The chemical problem at this site on a NifU family protein from Desulfurococcaceae is that aromatic rings share a mostly helical surface with acidic and basic side chains. A binder has to cover the greasy parts without stripping water from charges it cannot pair. The candidate here is a 77-residue minibinder.

Target sequence: MDKNKKYFFVLKSIELYNRFRAPEAEARLVDVRDDGTVVVEFQGSFCHTCGIRDWVEDLAYVMKSLGGDAELKEYIEPEGEEDYKRVGVFRVSKVPDRFDEEWSTK

Starting binder sequence: PNVSRADIRAFLDFARAVHGKPDSLKKAAPFVRAKGFSLDQLRAIFESLEADPSVSKDDKKAVRFHYHFLAGWLRQQ

Predicted complex (target, then binder):
Amino acid sequence: MDKNKKYFFVLKSIELYNRFRAPEAEARLVDVRDDGTVVVEFQGSFCHTCGIRDWVEDLAYVMKSLGGDAELKEYIEPEGEEDYKRVGVFRVSKVPDRFDEEWSTK
Amino acid sequence: PNVSRADIRAFLDFARAVHGKPDSLKKAAPFVRAKGFSLDQLRAIFESLEADPSVSKDDKKAVRFHYHFLAGWLRQQ
Repeated sequence: MDKNKKYFFVLKSIELYNRFRAPEAEARLVDVRDDGTVVVEFQGSFCHTCGIRDWVEDLAYVMKSLGGDAELKEYIEPEGEEDYKRVGVFRVSKVPDRFDEEWSTK
Repeated sequence: PNVSRADIRAFLDFARAVHGKPDSLKKAAPFVRAKGFSLDQLRAIFESLEADPSVSKDDKKAVRFHYHFLAGWLRQQ
């Protein structure tokens, strides 16, 4: 699998997520590992709503909508004064050879 | 806003059918366009389904996911 393709797919998935979810929830890429582990930080007012974990998990559904496959493996709530942040650890098991760029370019 | 029970059911059925599949978001805009839903109507549909205890947790996730993307899409038009 092309490591650059995986990296660009993850970034484009985050761009699409942010297009329709920011500023309520804004995602930032923290790490992309060779084994398909992807670490993403989420920040925003969504942390004061119901279903906070679901907002984080929605990035995996964005990836599926683009033709990939991903699963939220770990949901982390920082302690202390960073209550406006959450971290999602995702397993990205499939990256499409092509994905629907109509959503990623608008 | 005037939304019927049929409108609410139609949105639920759509979200259930496409969720987790490729192109789900691409299919969502034509669905909304065919129904003629305004942003206010979509919000009313979403709130009704969120409040409905007979709607499963998984179906509520599908509805919420598609509602938020469609609401964002409508604001950008």

All structures and binding effects below are inferred by computation, not observed in experiments.

At the start, the binder's helix 4 lies across target Phe20, Arg21 and the stretch from Asp54 to Val62, while helix 2 and the preceding loop meet target Ser65. Each variant is built on and compared with the incumbent, the best design so far. Replacements are always in the binder, and target residues are labelled as such.

The first variant combines Asp23His, Ser24Asn and Gln76Trp. Asp23, through its backbone, and Ser24 both hydrogen-bond to target Ser65, and Gln76 rests on target Phe20. Predicted affinity, with the incumbent as reference, decreases sharply. No reliable bound pose emerges. Disturbing the hydrogen-bonded entry to helix 2 is a plausible cause, but so is the bulky tryptophan.

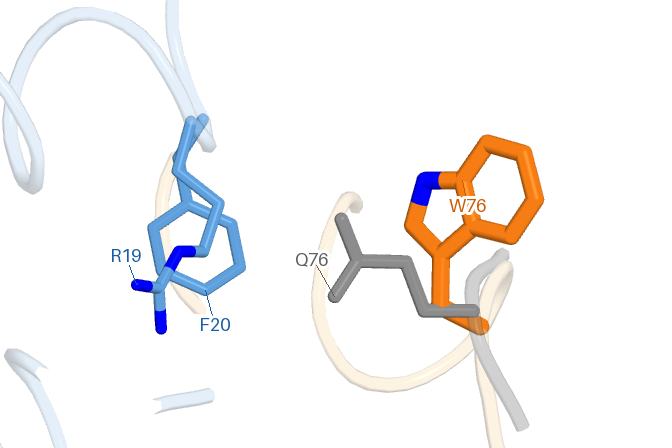
Gln76Trp, laid onto the earlier design's pose near target Arg19 and Phe20, with the old side chain gray, the new one orange and target residues blue. In every panel, a dashed line is a polar contact in that particular model; a bond that most other predictions lack is treated as absent in the text.

Next come Lys26Arg and Trp73Tyr. Lys26 lies against target Glu102 and Trp103, and Trp73 against target Phe20. The pair is predicted to leave the binder about equally potent, so the incumbent stays. Arg26 only grazes target Glu102, and Tyr73 target Phe20. Elsewhere, Arg64 and Phe69 lose some packing while Lys61 gains a salt bridge to target Asp54, which may offset the losses.

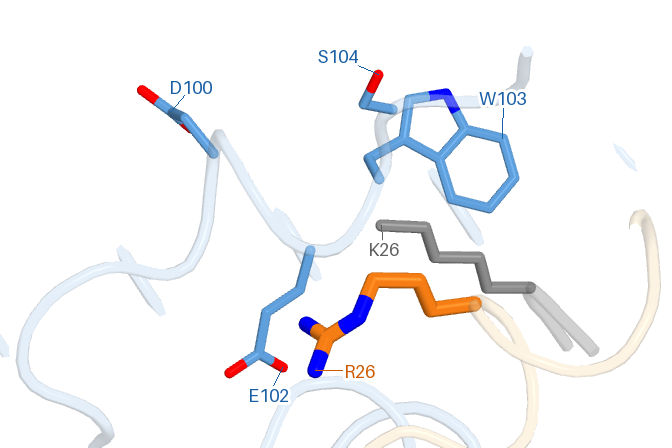
Lys26Arg with target Asp100, Glu102, Trp103 and Ser104.

Lys26Arg is then paired with Phe69Val, at a ring that contacts target Phe20, Arg21 and Val62. Placed in the incumbent, they shift computed binding unfavorably, and the pose becomes uncertain. Since Lys26Arg was tolerated in the previous pairing, suspicion falls on valine, which is probably too short to cover this patch.

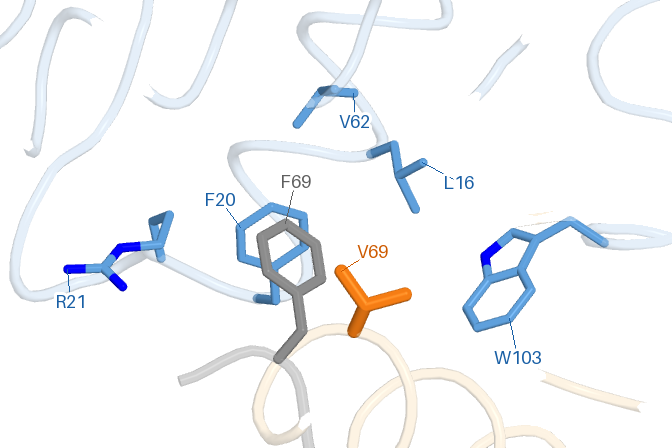
Phe69Val with target Leu16, Phe20, Arg21, Val62 and Trp103.

Arg64Lys and Gly72Leu change an arginine resting on target Asp54 and a glycine that just brushes target Phe20. Honestly, this mutant looks like a step backward in the prediction. There is no dependable pose to explain it, though leucine may need room that glycine does not.

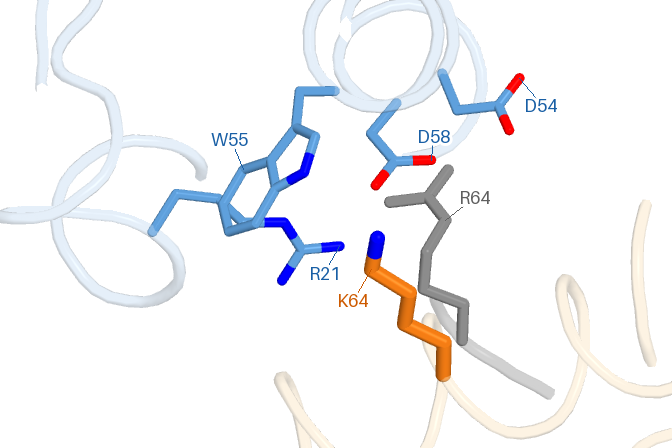
Arg64Lys with target Arg21, Asp54, Trp55 and Asp58.

Phe65Glu comes with Gly72Arg, at that same glycine. Phe65 sits against target Asp58, Tyr61 and Val62. Modelled affinity drops steeply relative to the incumbent, and the binder cannot be placed with confidence. Trading a packed ring for a carboxylate beside target Asp58 would be expected to hurt, although the arginine may contribute.

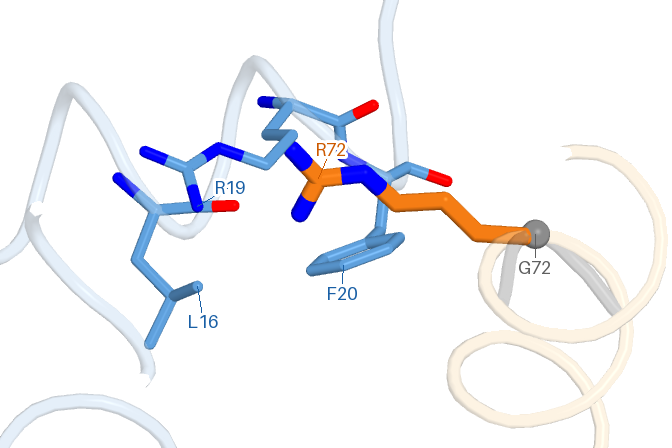
Gly72Arg, laid onto the earlier design's pose, with target Leu16, Arg19 and Phe20.

Lys61Ile and Arg64Ser replace the salt-bridge partner of target Glu57 and the arginine on target Asp54. The prediction is a binder far less potent than the incumbent, with no settled pose. Both replacements remove positive charge facing an acidic stretch, so lost electrostatic attraction is a reasonable inference.

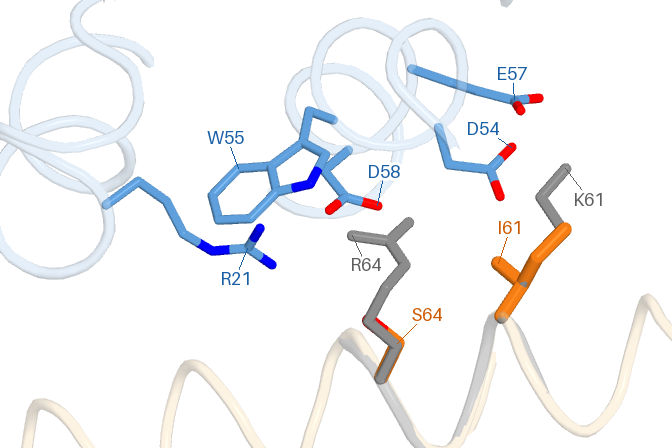
Arg64Ser and Lys61Ile, laid onto the earlier design's pose, with target Asp54, Trp55, Glu57 and Asp58.

Now take His19Phe, Leu25Trp and His68Arg. His19 touches target Tyr61, Leu25 meets target Ser65 and Trp103, and His68 leans on target Arg21 and Trp55. Together they shift predicted binding favorably, and this variant becomes the incumbent.

Phe19 stays on target Tyr61. Trp25 adds contact with target Leu66 and hydrogen-bonds to the backbone of target Ser65. Arg68 keeps target Trp55 and forms a salt bridge with target Asp58. Arginine plausibly suits this spot because it can lie along a ring while reaching a carboxylate, but the gain cannot be assigned to one replacement.

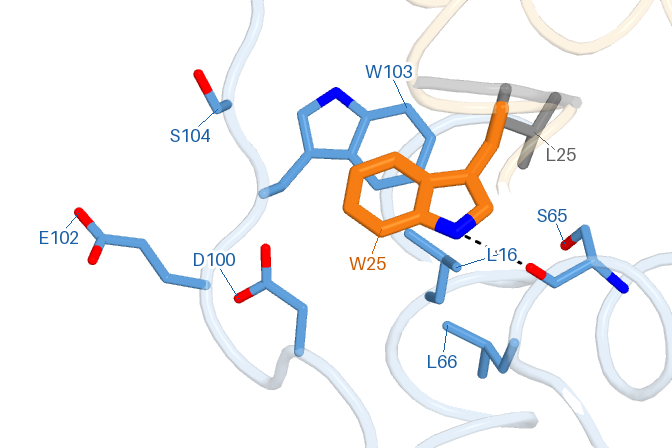
Leu25Trp with target Leu16, Ser65, Leu66 and Trp103.

Lys26Tyr and Arg33His follow. In the new incumbent, Lys26 forms a salt bridge with target Asp100, and Arg33 hydrogen-bonds to the backbone of target Thr105. Honestly, the computed result looks like a big step backward. The pose is unresolved, but both old residues are long, flexible cations, and their replacements may be unable to hold the target's C-terminal loop.

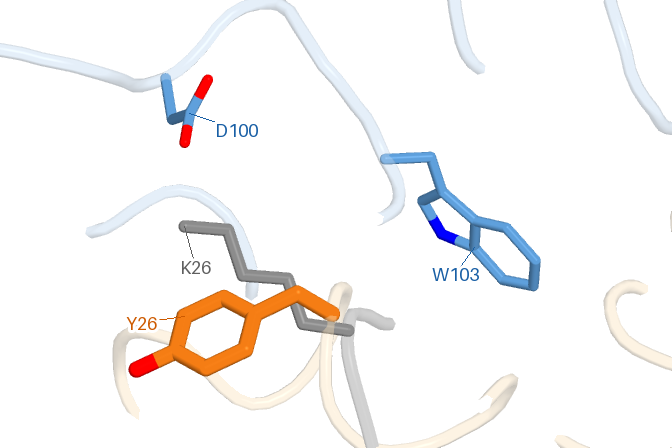
Lys26Tyr with target Asp100 and Trp103.

Arg68Ile and Arg75Asn act on two arginines: the first contacts target Trp55 and pairs with target Asp58, and the second pairs with target Glu24. Expected affinity falls far below the incumbent's, and no trustworthy complex is obtained. Neither new side chain can form a salt bridge, which likely accounts for the loss.

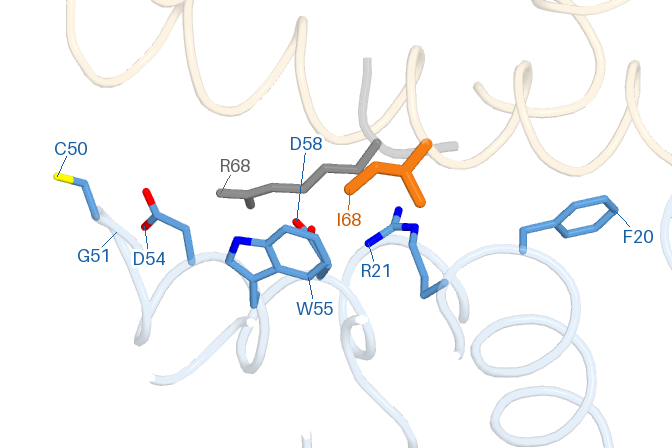
Arg68Ile with target Arg21, Asp54, Trp55 and Asp58.

Trp25Gly and Phe65Arg replace the ring on target Ser65, Leu66 and Trp103 and the ring on target Asp58, Tyr61 and Val62. They are predicted to render the binder much less potent than the incumbent. Its placement is uncertain. Presumably glycine leaves a gap and loosens helix 2, while arginine may be a poor substitute for aromatic packing.

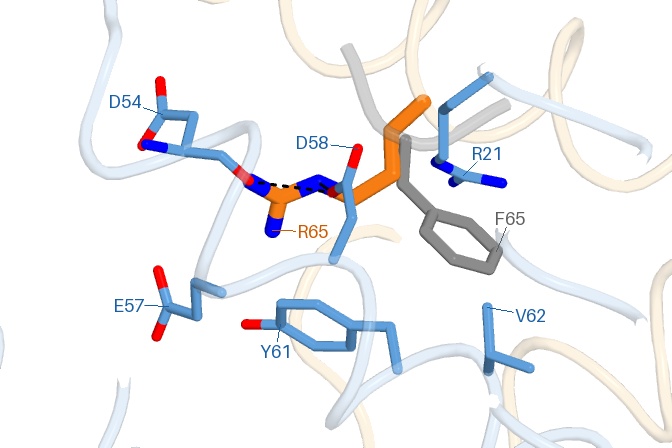
Phe65Arg with target Glu57, Asp58, Tyr61 and Val62.

Arg64Asp and Phe65Ala alter an arginine now salt-bridged to target Asp54 and that same phenylalanine. In the incumbent, they shift modelled binding very unfavorably, leaving no credible pose. One acid would face another, and alanine would cover little of target Tyr61, so either could be responsible.

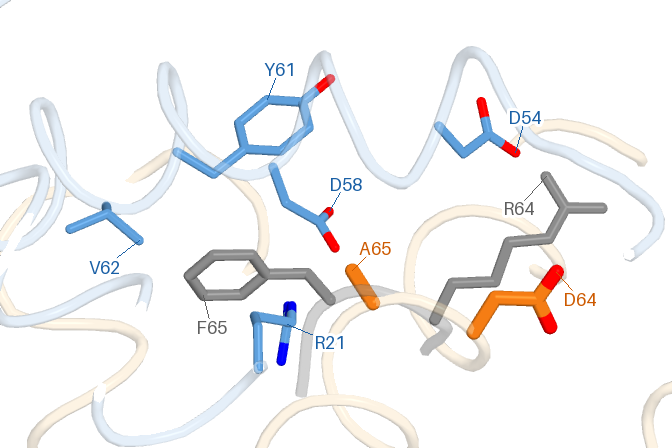
Phe65Ala and Arg64Asp with target Asp54, Asp58, Tyr61 and Val62.

Another variant carries Lys26Arg, Ala29Ser and Arg75Glu. Lys26 pairs with target Asp100, Ala29 skims target Thr105, and Arg75 pairs with target Glu24. Frankly, the prediction looks like a major setback. No contacts can be read reliably. The charge reversal opposite target Glu24 is the likeliest culprit, though it is not tested alone.

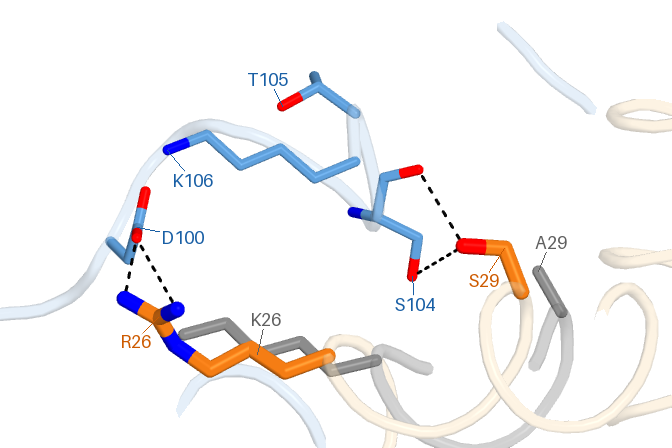
Lys26Arg and Ala29Ser with target Asp100, Ser104, Thr105 and Lys106.

Trp25Glu and Phe65Tyr return to the tryptophan on target Ser65, Leu66 and Trp103 and the phenylalanine on target Asp58, Tyr61 and Val62. Predicted affinity, with the incumbent as reference, increases greatly, and both replacements are carried forward.

Glu25 gives up the ring's packing but forms a salt bridge with target Arg21, and its backbone hydrogen-bonds to target Ser65. Tyr65 still lies on target Asp58 and Tyr61 and hydrogen-bonds to the latter's backbone. Nearby, Ser24 gains a backbone hydrogen bond to target Ser65. A likely reading is that a well-placed charge serves position 25 better than bulk, while tyrosine keeps a ring at 65 and adds a donor. Their separate contributions are unknown.

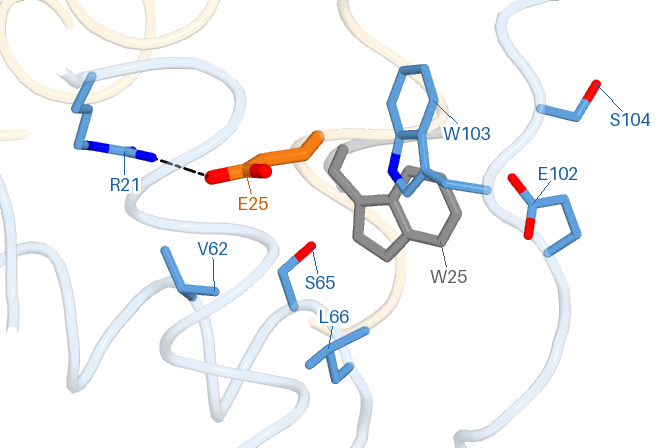
Trp25Glu with target Arg21, Ser65, Leu66 and Trp103.

Lys21Glu, Arg68Lys and Phe69Tyr are tried on this incumbent. Lys21 lightly touches target Lys64 and Ser65, Arg68 engages target Asp54, Trp55 and Asp58, and Phe69 sits on target Phe20 and Trp103. The set is computed to make the binder far less potent. Glu21 remains peripheral. Lys68 keeps the salt bridge but loses target Asp54, Tyr69 loses target Trp103, and Tyr65's hydrogen bond disappears. Charge alone may be insufficient at 68, or a hydroxyl may be unwelcome at 69.

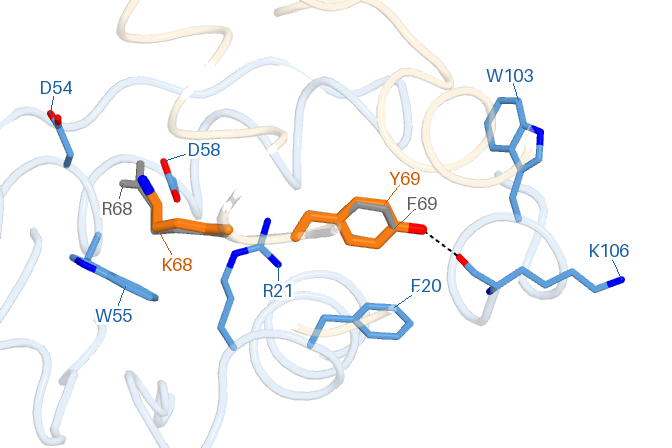
Arg68Lys and Phe69Tyr with target Phe20, Asp54, Trp55, Asp58 and Trp103.

Then come Lys26Tyr, Tyr65Phe and Gln76Arg. Lys26 now rests on target Trp103, Tyr65 hydrogen-bonds to target Tyr61, and Gln76 contacts target Phe20 and the backbone of target Arg19. These replacements shift predicted binding strongly for the worse. Tyr26 still meets target Trp103, Phe65 packs without the hydrogen bond, and Arg76 bonds to the backbone of target Ala22 instead. The missing hydroxyl may matter, but such modest contact changes do not fully explain the drop.

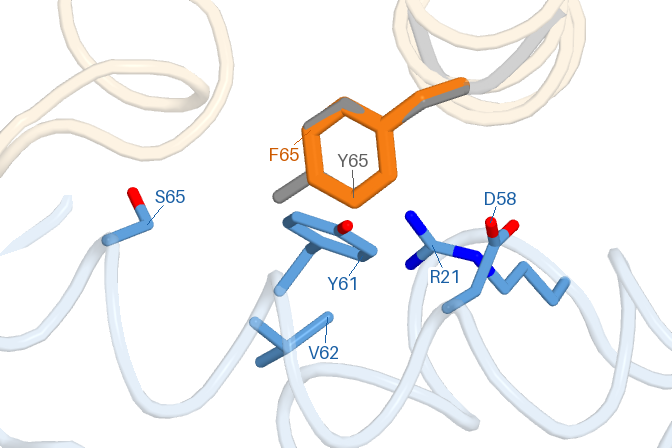
Tyr65Phe with target Asp58, Tyr61, Val62 and Ser65.

Lys27Leu and Pro30Glu both fall in helix 2. Lys27 has no persistent target contact, and Pro30 only brushes target Lys106. Honestly, this mutant looks like an improvement in the prediction, and it becomes the incumbent. Neither new residue holds a contact, and Arg64 loses its salt bridge to target Asp54, so the interface offers no explanation. Removing a proline might steady the helix, since proline lacks the backbone NH that helical hydrogen bonds use.

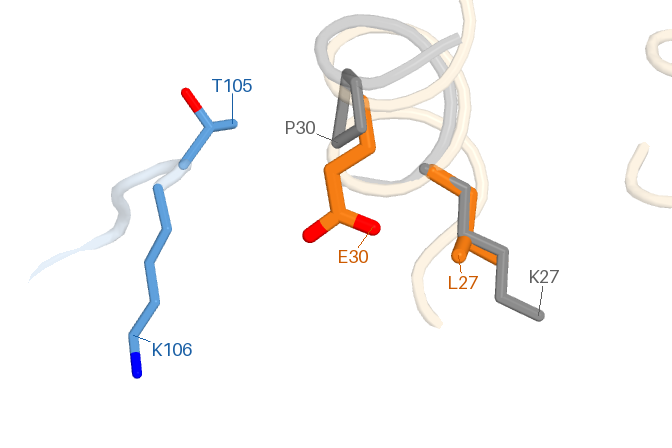
Pro30Glu and Lys27Leu with target Thr105 and Lys106.

Gly20Glu, Lys26Ile and Gly72Tyr change a loop glycine grazing target Tyr61 and Lys64, the lysine on target Trp103, and the glycine beside target Phe20. Computed affinity decreases sharply against the incumbent, and the binding mode is undefined. Crowding at 72 would fit the leucine and arginine variants too, although each carried other replacements.

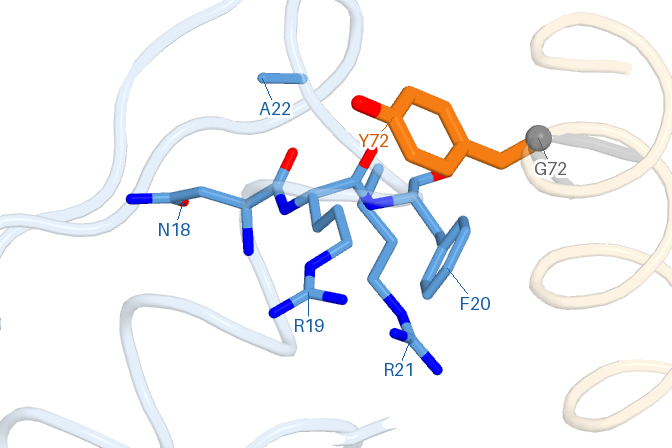
Gly72Tyr, laid onto the earlier design's pose, with target Arg19, Phe20 and Arg21.

The best design overall carries His19Phe, Leu25Glu, Lys27Leu, Pro30Glu, Phe65Tyr and His68Arg. It is predicted to bind far better than the start, with a confidently modelled interface.

Final binder sequence: PNVSRADIRAFLDFARAVFGKPDSEKLAAEFVRAKGFSLDQLRAIFESLEADPSVSKDDKKAVRYHYRFLAGWLRQQ

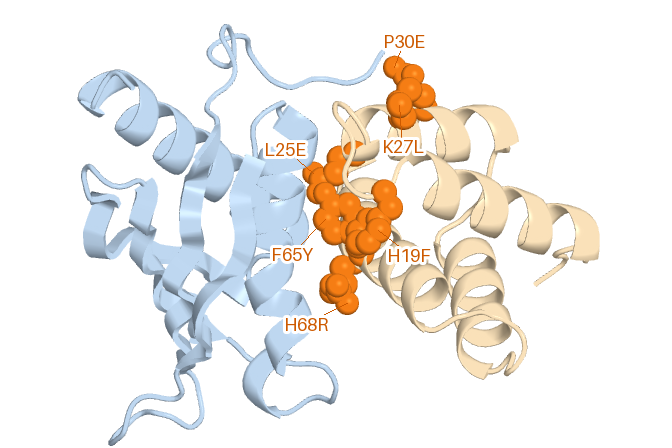
The final complex, with the target pale blue, the binder pale orange and side chains that differ from the start as orange spheres.

So what does this target want? Bearing in mind that no replacement was tested alone, the predictions favor aromatic packing bordered by matched charges. On helix 4, that means tyrosine at 65 against target Tyr61, phenylalanine at 69 on target Phe20 and Trp103, and an aromatic at 73, with Gln76 also covering target Phe20. They favor arginine at 68 for target Trp55 and Asp58, and cations at 61 and 75 for target Glu57 and Glu24. In helix 2 and the preceding loop, they favor Phe19 on target Tyr61, glutamate at 25 for target Arg21, intact hydrogen bonds from residues 23 to 25 to target Ser65, and Lys26 and Arg33 along the target's C-terminal loop, perhaps helped by having no proline at 30. They disfavor removing the rings at 65 or 69, putting acids at 64 or 75, and adding bulk at Gly72.